Substitutions in a minibinder against MucA

The starting design was a 90-residue minibinder that lay against its target, Protein MucA from Cyanophyceae, mainly through one strand and one helix.

Target sequence: MHASDAGCVTHLSSGDPGSPPEATGPAVIDLQRLLVPDPRGCLLLRVAGESMRDAGIHHGDLLIVDRRLEPRPGLVVVALLEEGFTVKRLAGRGARLWLEAAHPAYPALPLPPDRAVRIWGVATHVVHPC

Starting binder: MRRPAYIEQDGFDEARADRYRLTIRGDEELIRRAARAPRYLRAAGGEPGSVEIEPLDGGLVAATFDVRDRDLYRRLFRALVDVIEDYDDE

Computed backbone of the complex, before any changes:
């Protein structure tokens, strides 16, 4: 008899008094599988700066980005610039699209159809350390 | 099992860009492909900086690129994006 009751518990603490079930049962939540169910087309980014602060995305956060999702106005997206990725909210009216920061000090960025700015993927999760 | 790529752009910020360093982590095969990007840049007339390869736990690998200037950084970044996209499509 084993006194472990840590079956499907989402506990990640090393101090868990129970041990996970044998290899045939669930014992530990796999955060990658939970947050990134298909790693093809997904990218993890370390957020730099505060341009999305009012959307709850802060410097040092981990951002999960999925290239396979259709970008739509209202979503947080990652855009591909000449020198790097940037995180913004996609906005639109009719056929016009633009990128908005979630911070009053950052101006909107228009999305011309054939310019260097390309929406690379949709941000699906933020992991914010406490 | 395939893991997602991870990118960290050290020091680049629209407000302050004072270093041209880029780190990518991922499966060993992804990083092996990424590490060839400086050779491609040299063949196209560029002279990139240094690259360091570091094995990590769990079969992951990291590559850190120190790049000499902004134009080479742009080209390296775009080459790495292409490598990630090609790897994803396999």

The binder's first strand and the loop before it ran alongside a target strand, making backbone hydrogen bonds to MucA's Leu44 and Arg46. Its third helix set Phe77 and Val81 against the target's Leu80 and Phe85, with salt bridges on either side. All structures here, like the effects of each sequence change, were computed rather than measured. Each variant was built from and compared with the reference, meaning the best design up to that point.

I'd call the first substitution, I7L, a predicted winner for binding. In the binder's first strand, Ile7 had rested against the target's Leu43 and Leu45. Leucine kept the backbone hydrogen bonds and the Leu45 contact but traded Leu43 for MucA's Phe85. Elsewhere, binder Val81 reached target Trp120, while binder Arg74 lost its salt bridge to target Glu82. Leucine branches farther from the backbone than isoleucine, which may have suited this hydrophobic patch. This variant became the reference.

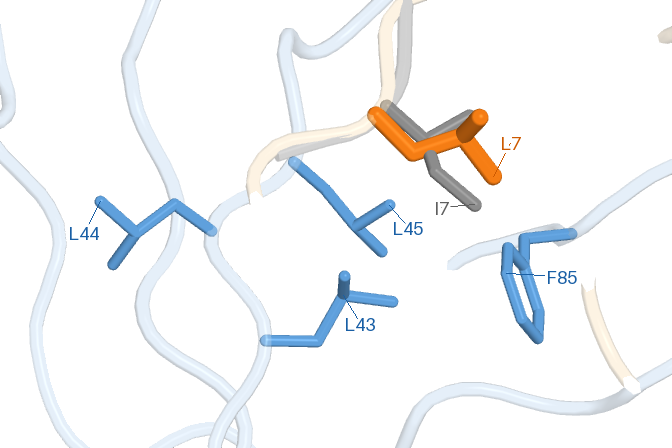
I7L, with the old side chain in gray, the new one in orange, and target Leu43, Leu44, Leu45 and Phe85 in blue. In every panel, a dashed line is a polar contact in that particular model; only those that persist from model to model count as bonds in the text.

The A5P and R25I double mutant was predicted to bind far less avidly than the reference. Binder Ala5, in the opening loop, had made a backbone hydrogen bond to target Leu44, whereas Arg25, in the binder's second strand, had no lasting contact with MucA. The variant could not be placed reliably on the target, and this pair alone could not show which substitution was responsible.

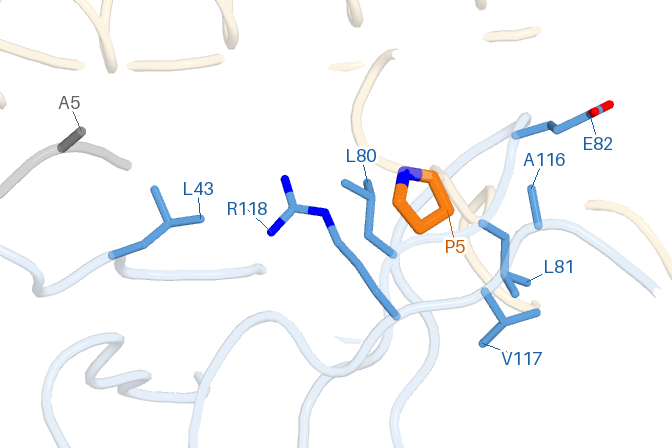
A5P overlaid on the reference pose, with target residues including Leu43, Leu80 and Arg118.

When E85L was introduced into the third helix, predicted binding weakened sharply. Binder Glu85 had lain against target Arg67, formed a salt bridge with Arg118 and hydrogen-bonded to Trp120. Leucine kept only the Arg67 contact, and the binder shifted, losing some packing elsewhere while its Asp88 met target Arg40. This arginine-rich corner of MucA seemed to need the carboxylate.

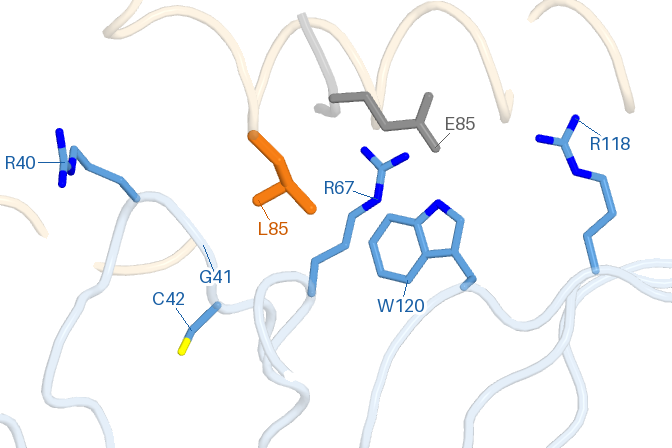
E85L beside target Arg40, Arg67, Arg118 and Trp120.

Due to F77T, the modelled interaction was severely undermined. From the third helix, binder Phe77 had spread its ring across the target's Leu80, Glu83, Gly84 and Phe85. With threonine, no dependable arrangement emerged. A short, polar side chain probably could not cover that surface, and threonine is also a poor helix former.

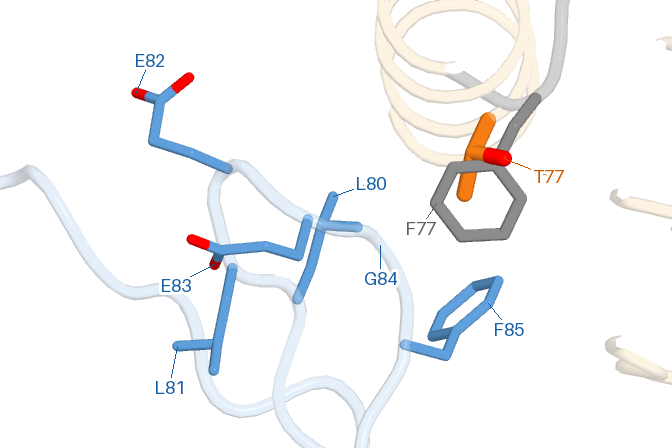
F77T with the target stretch from Leu80 to Phe85.

The binder bearing Y73L was expected to stick far worse than the reference. Tyr73, a helical turn from Phe77, had only grazed target Glu83, yet the leucine variant had no clear docking position. So faint a contact did not explain the loss, though the ring may have supported the binder's own structure.

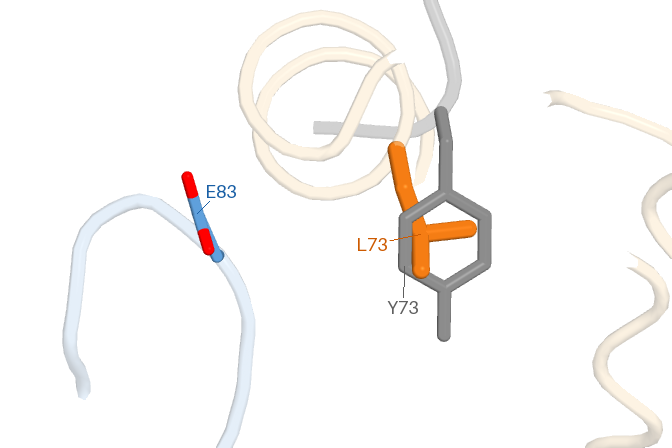
Y73L overlaid on the reference pose, with target Glu83.

I'd call D13V with R78Q a heavy loser for predicted binding. Binder Asp13 sat in a loop without a steady target partner, while Arg78 in the third helix leaned on target Leu80. The variant's placement was uncertain. Shortening the arginine may have cost packing, or valine may have disturbed the loop, but the two effects could not be separated.

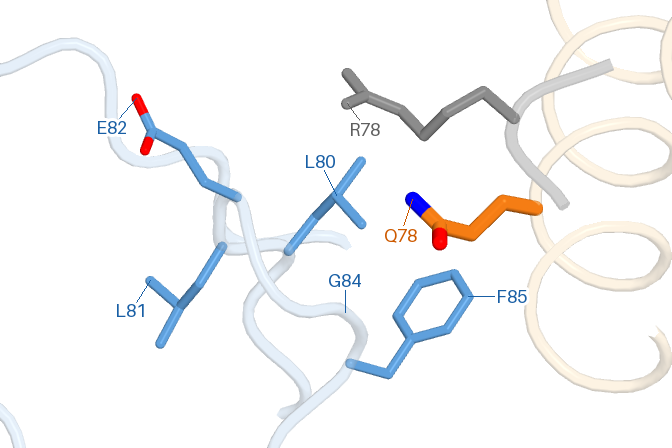
R78Q near target Leu80, Glu82 and Phe85.

The A5L and R74D mutant was computed to bind much less avidly than the reference. Binder Ala5 had bonded to the backbone of target Leu44, and binder Arg74 had reached from the third helix to target Glu83. No convincing complex remained. Aspartate would put negative charge near MucA's Glu82 and Glu83, making repulsion plausible, although the bulkier leucine might also have contributed.

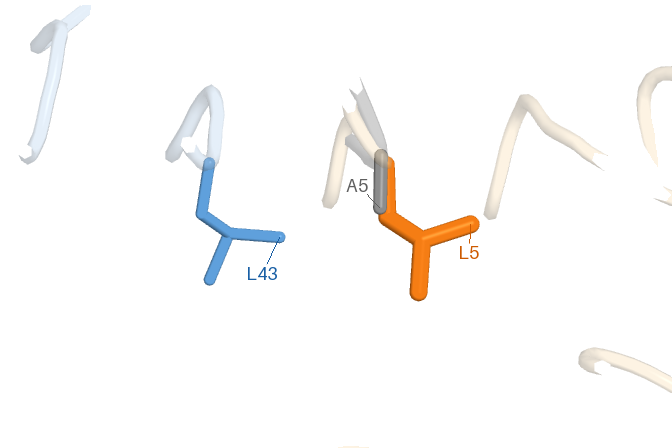
A5L next to target Leu43.

With E14D and L60F introduced, predicted binding stayed about the same. Neither binder position, 14 in a loop or 60 in the fourth strand, engaged MucA steadily before or after, which may be why the changes were tolerated. Binder Leu7 picked up a contact with target Leu43 to no evident benefit, and the pair was not kept.

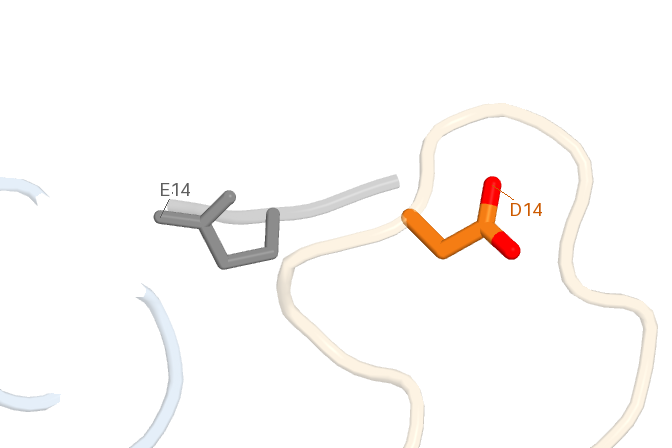
E14D with the earlier binder overlaid on the new pose and no target residue near enough to draw.

Due to Q9M, the predicted interaction was weakened. Gln9, in the binder's first strand, had hydrogen-bonded to the backbone of target Phe85. Methionine has no amide to make that bond and found no stable contact. New interactions appeared elsewhere, including a salt bridge from binder Glu8 to target Arg46, but apparently did not make up the loss.

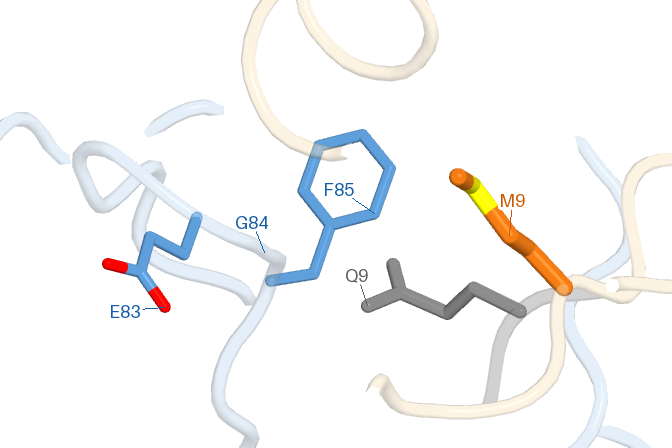
Q9M beside target Glu83, Gly84 and Phe85.

The binder bearing E85F was predicted to hold on far worse than the reference. An aromatic ring could not reproduce the glutamate's salt bridge to target Arg118 or its hydrogen bond to Trp120, and the binder found no well-defined seat. As with leucine, hydrophobic bulk seemed a poor exchange for those polar links.

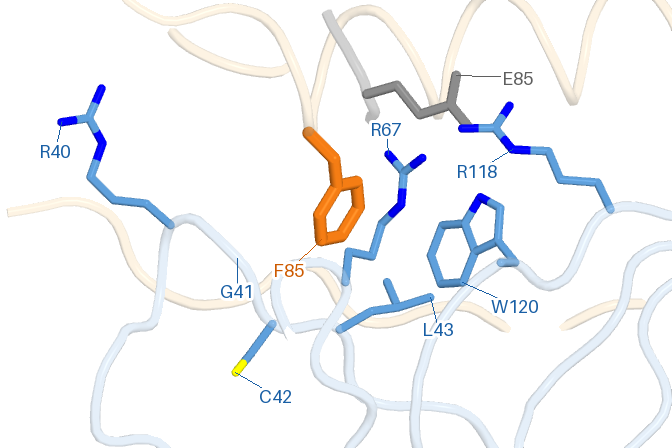
E85F among target Leu43, Arg67, Arg118 and Trp120.

I'd call Q9E with G11R a predicted loser by a wide margin. Binder Gln9 had bonded to the backbone of target Phe85, and Gly11, in the following loop, had just brushed target Ala48. The variant gave no trustworthy complex. Charged glutamate cannot donate a hydrogen bond as glutamine can, and arginine adds bulk where glycine allowed flexibility, so either could have done harm.

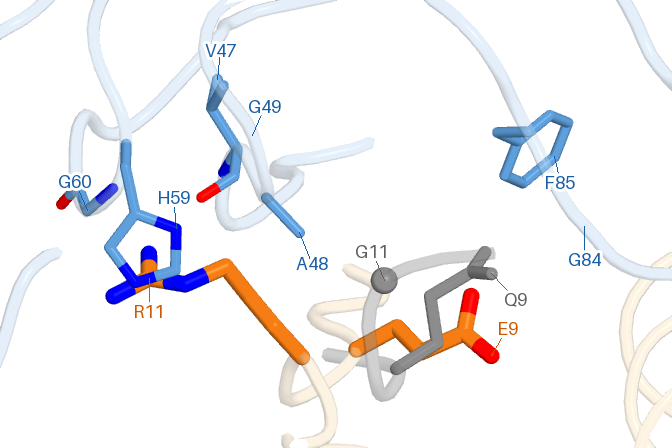
Q9E and G11R overlaid on the reference pose, with target Ala48, Gly84 and Phe85.

The F77A mutant was expected to bind far less avidly than the reference. Alanine removed the ring that had covered target Leu80 and Glu83 through Phe85, leaving the binder's position unresolved. Because alanine is comfortable in helices, lost packing looked like the better common explanation for this result and that of F77T.

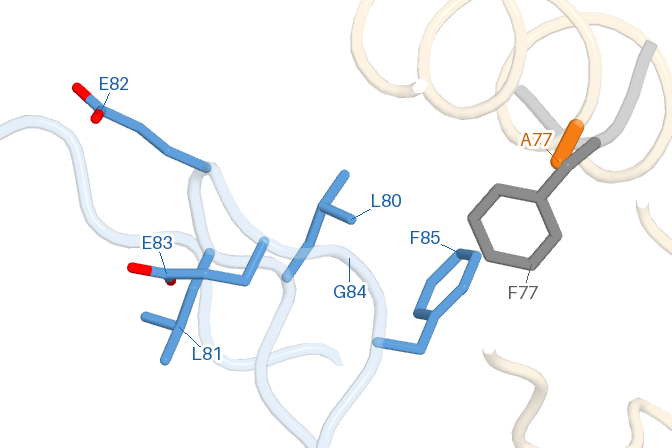
F77A facing target Leu80, Glu83, Gly84 and Phe85.

When A5P and V61A were introduced together, predicted binding improved. Binder Pro5 kept the backbone hydrogen bond to target Leu44, as proline can still accept one through its carbonyl. Position 61, in the fourth strand, had no steady target contact either way, while binder Met1 newly settled against target Pro39. Proline may have stiffened the opening loop in a useful shape, but neither substitution could be credited alone. Both joined I7L in the new reference.

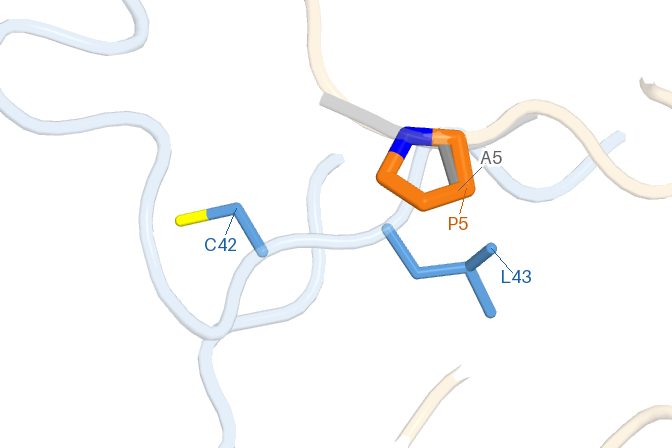
A5P beside target Cys42 and Leu43.

Due to F12W and E85K, the computed interaction was badly undermined. The binder's loop residue Phe12 had nestled against target Phe85 and Thr86, whereas tryptophan lay against Glu83. Binder Lys85 still touched target Arg67 and hydrogen-bonded to the Trp120 backbone, but the Arg118 salt bridge was gone, as was binder Met1's contact with target Pro39. Reversing a charge beside arginines was a likely cost, though the tryptophan may have shared the blame.

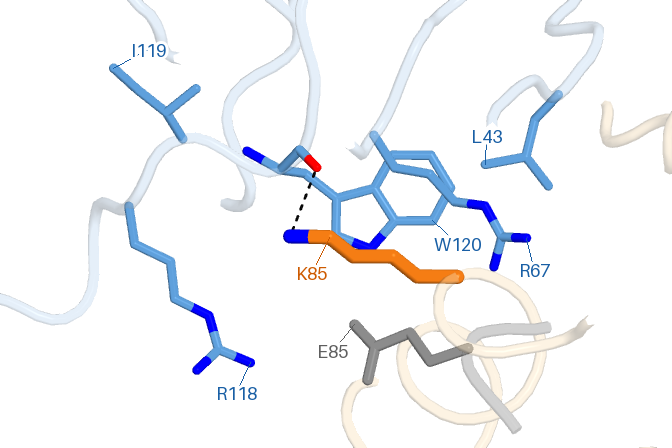
E85K with target Arg67, Arg118 and Trp120.

The binder bearing E8Q was modelled as sticking far worse than the reference. Glu8, in the first strand, had lain against target Arg46, and with glutamine the binder could not be docked with any certainty. The two side chains are nearly the same size, so the negative charge probably mattered, even though the reference showed no salt bridge there.

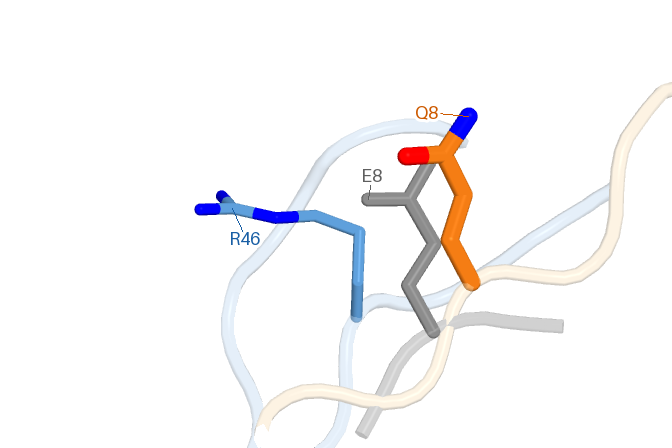
E8Q overlaid on the reference pose, with target Arg46.

I'd call R25I on its own a major loser for predicted binding. Binder Arg25 had no regular target partner, so contacts did not explain why the complex became uncertain. An effect on the binder's fold was possible. Since Pro5 was already tolerated in this reference, the result pointed to R25I as the likely problem in its earlier pairing with A5P.

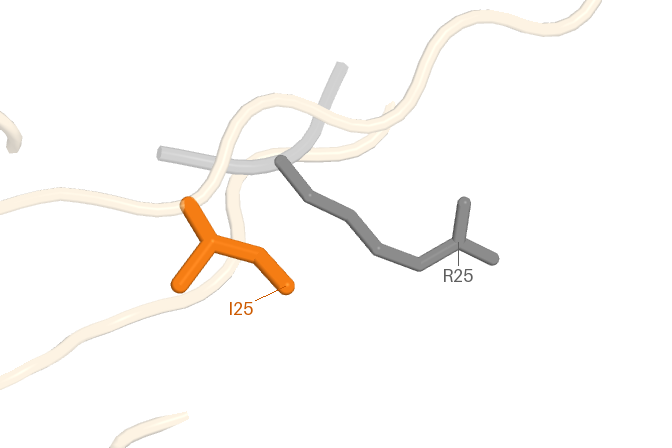
R25I overlaid on the reference pose, with no target residue close enough to show.

The E8Q and L80V mutant was predicted to bind much less avidly than the reference. It again removed the charge beside target Arg46, while also changing the binder's own Leu80, a third-helix residue with no persistent hold on MucA. No reliable placement resulted. E8Q had been enough for such a loss, and valine did not rescue it.

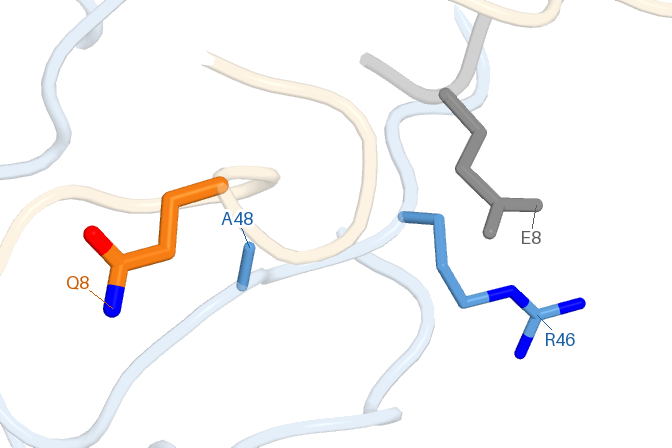
E8Q overlaid on the reference pose, with target Arg46 and Ala48.

When E8Q was introduced with R78Q, expected binding fell steeply. Binder Glu8 had rested on target Arg46, while Arg78 in this reference only skimmed target Leu80 and Glu82. The bound arrangement was again unclear. With E8Q so damaging by itself, little could be learned about R78Q.

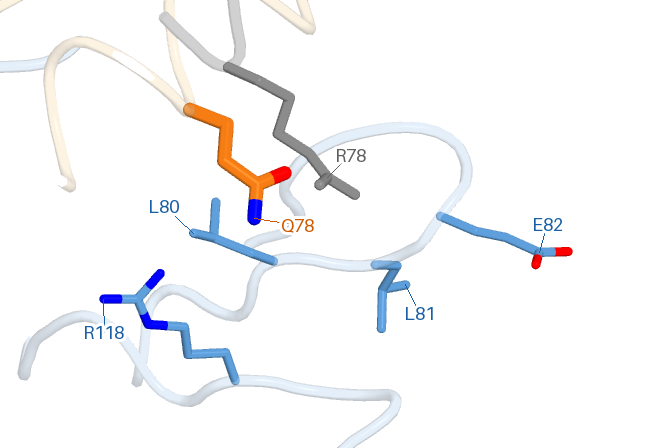
R78Q near target Leu80, Glu82 and Arg118.

Due to P4R and E8K, the predicted interaction was greatly weakened. Binder Pro4 had tucked against the target's Pro39, Cys42 and Leu44, and binder Glu8 against Arg46. The variant had no credible fit. Lysine would face a like charge, consistent with the E8Q results, and arginine may have suited proline's nonpolar niche poorly, but their separate costs were unknown.

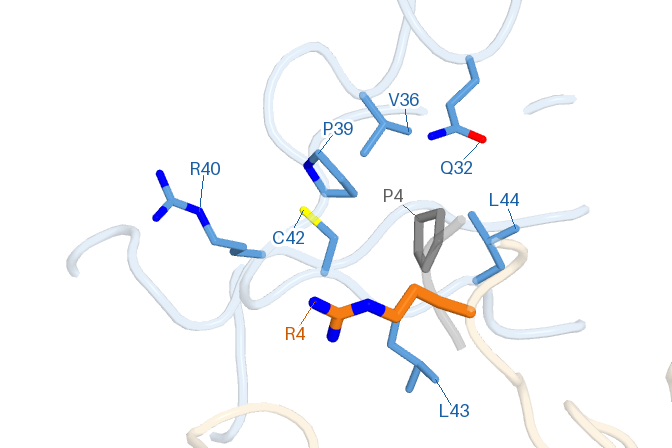
P4R overlaid on the reference pose, with target Pro39, Cys42 and Leu44.

The best design overall carried A5P, I7L and V61A. It was predicted to bind far better than the starting design, and its interface was modelled with confidence.

Final binder: MRRPPYLEQDGFDEARADRYRLTIRGDEELIRRAARAPRYLRAAGGEPGSVEIEPLDGGLAAATFDVRDRDLYRRLFRALVDVIEDYDDE

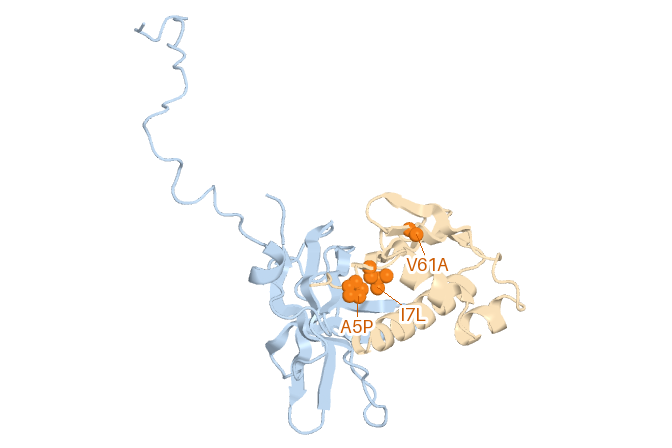
The final complex, with MucA in pale blue, the binder in pale orange and the side chains changed by A5P, I7L and V61A as orange spheres.

The predictions favored a binder that paired its backbone with MucA's Leu44 and Arg46 through positions 5 and 7. Along that stretch, they preferred leucine at 7 to reach target Phe85, an acidic side chain at 8 beside target Arg46, and glutamine at 9 to bond to the target backbone. Binder Pro4 and Phe12 added nonpolar packing at either end, and proline at 5 did well in company with alanine at 61.

On the third helix, they favored a large aromatic ring at 77, with Val81 beside it on the target's Leu80 and Phe85 patch, and glutamate at 85 facing target Arg118 and Trp120, backed by a salt bridge from binder Asp88 to target Arg67. They argued against shrinking the binder's Phe77, removing the negative charge at 8 or 85, or giving up the amide at 9. They also favored keeping the binder's Arg25 and Tyr73, which showed that a residue with little or no target contact was not necessarily free to change.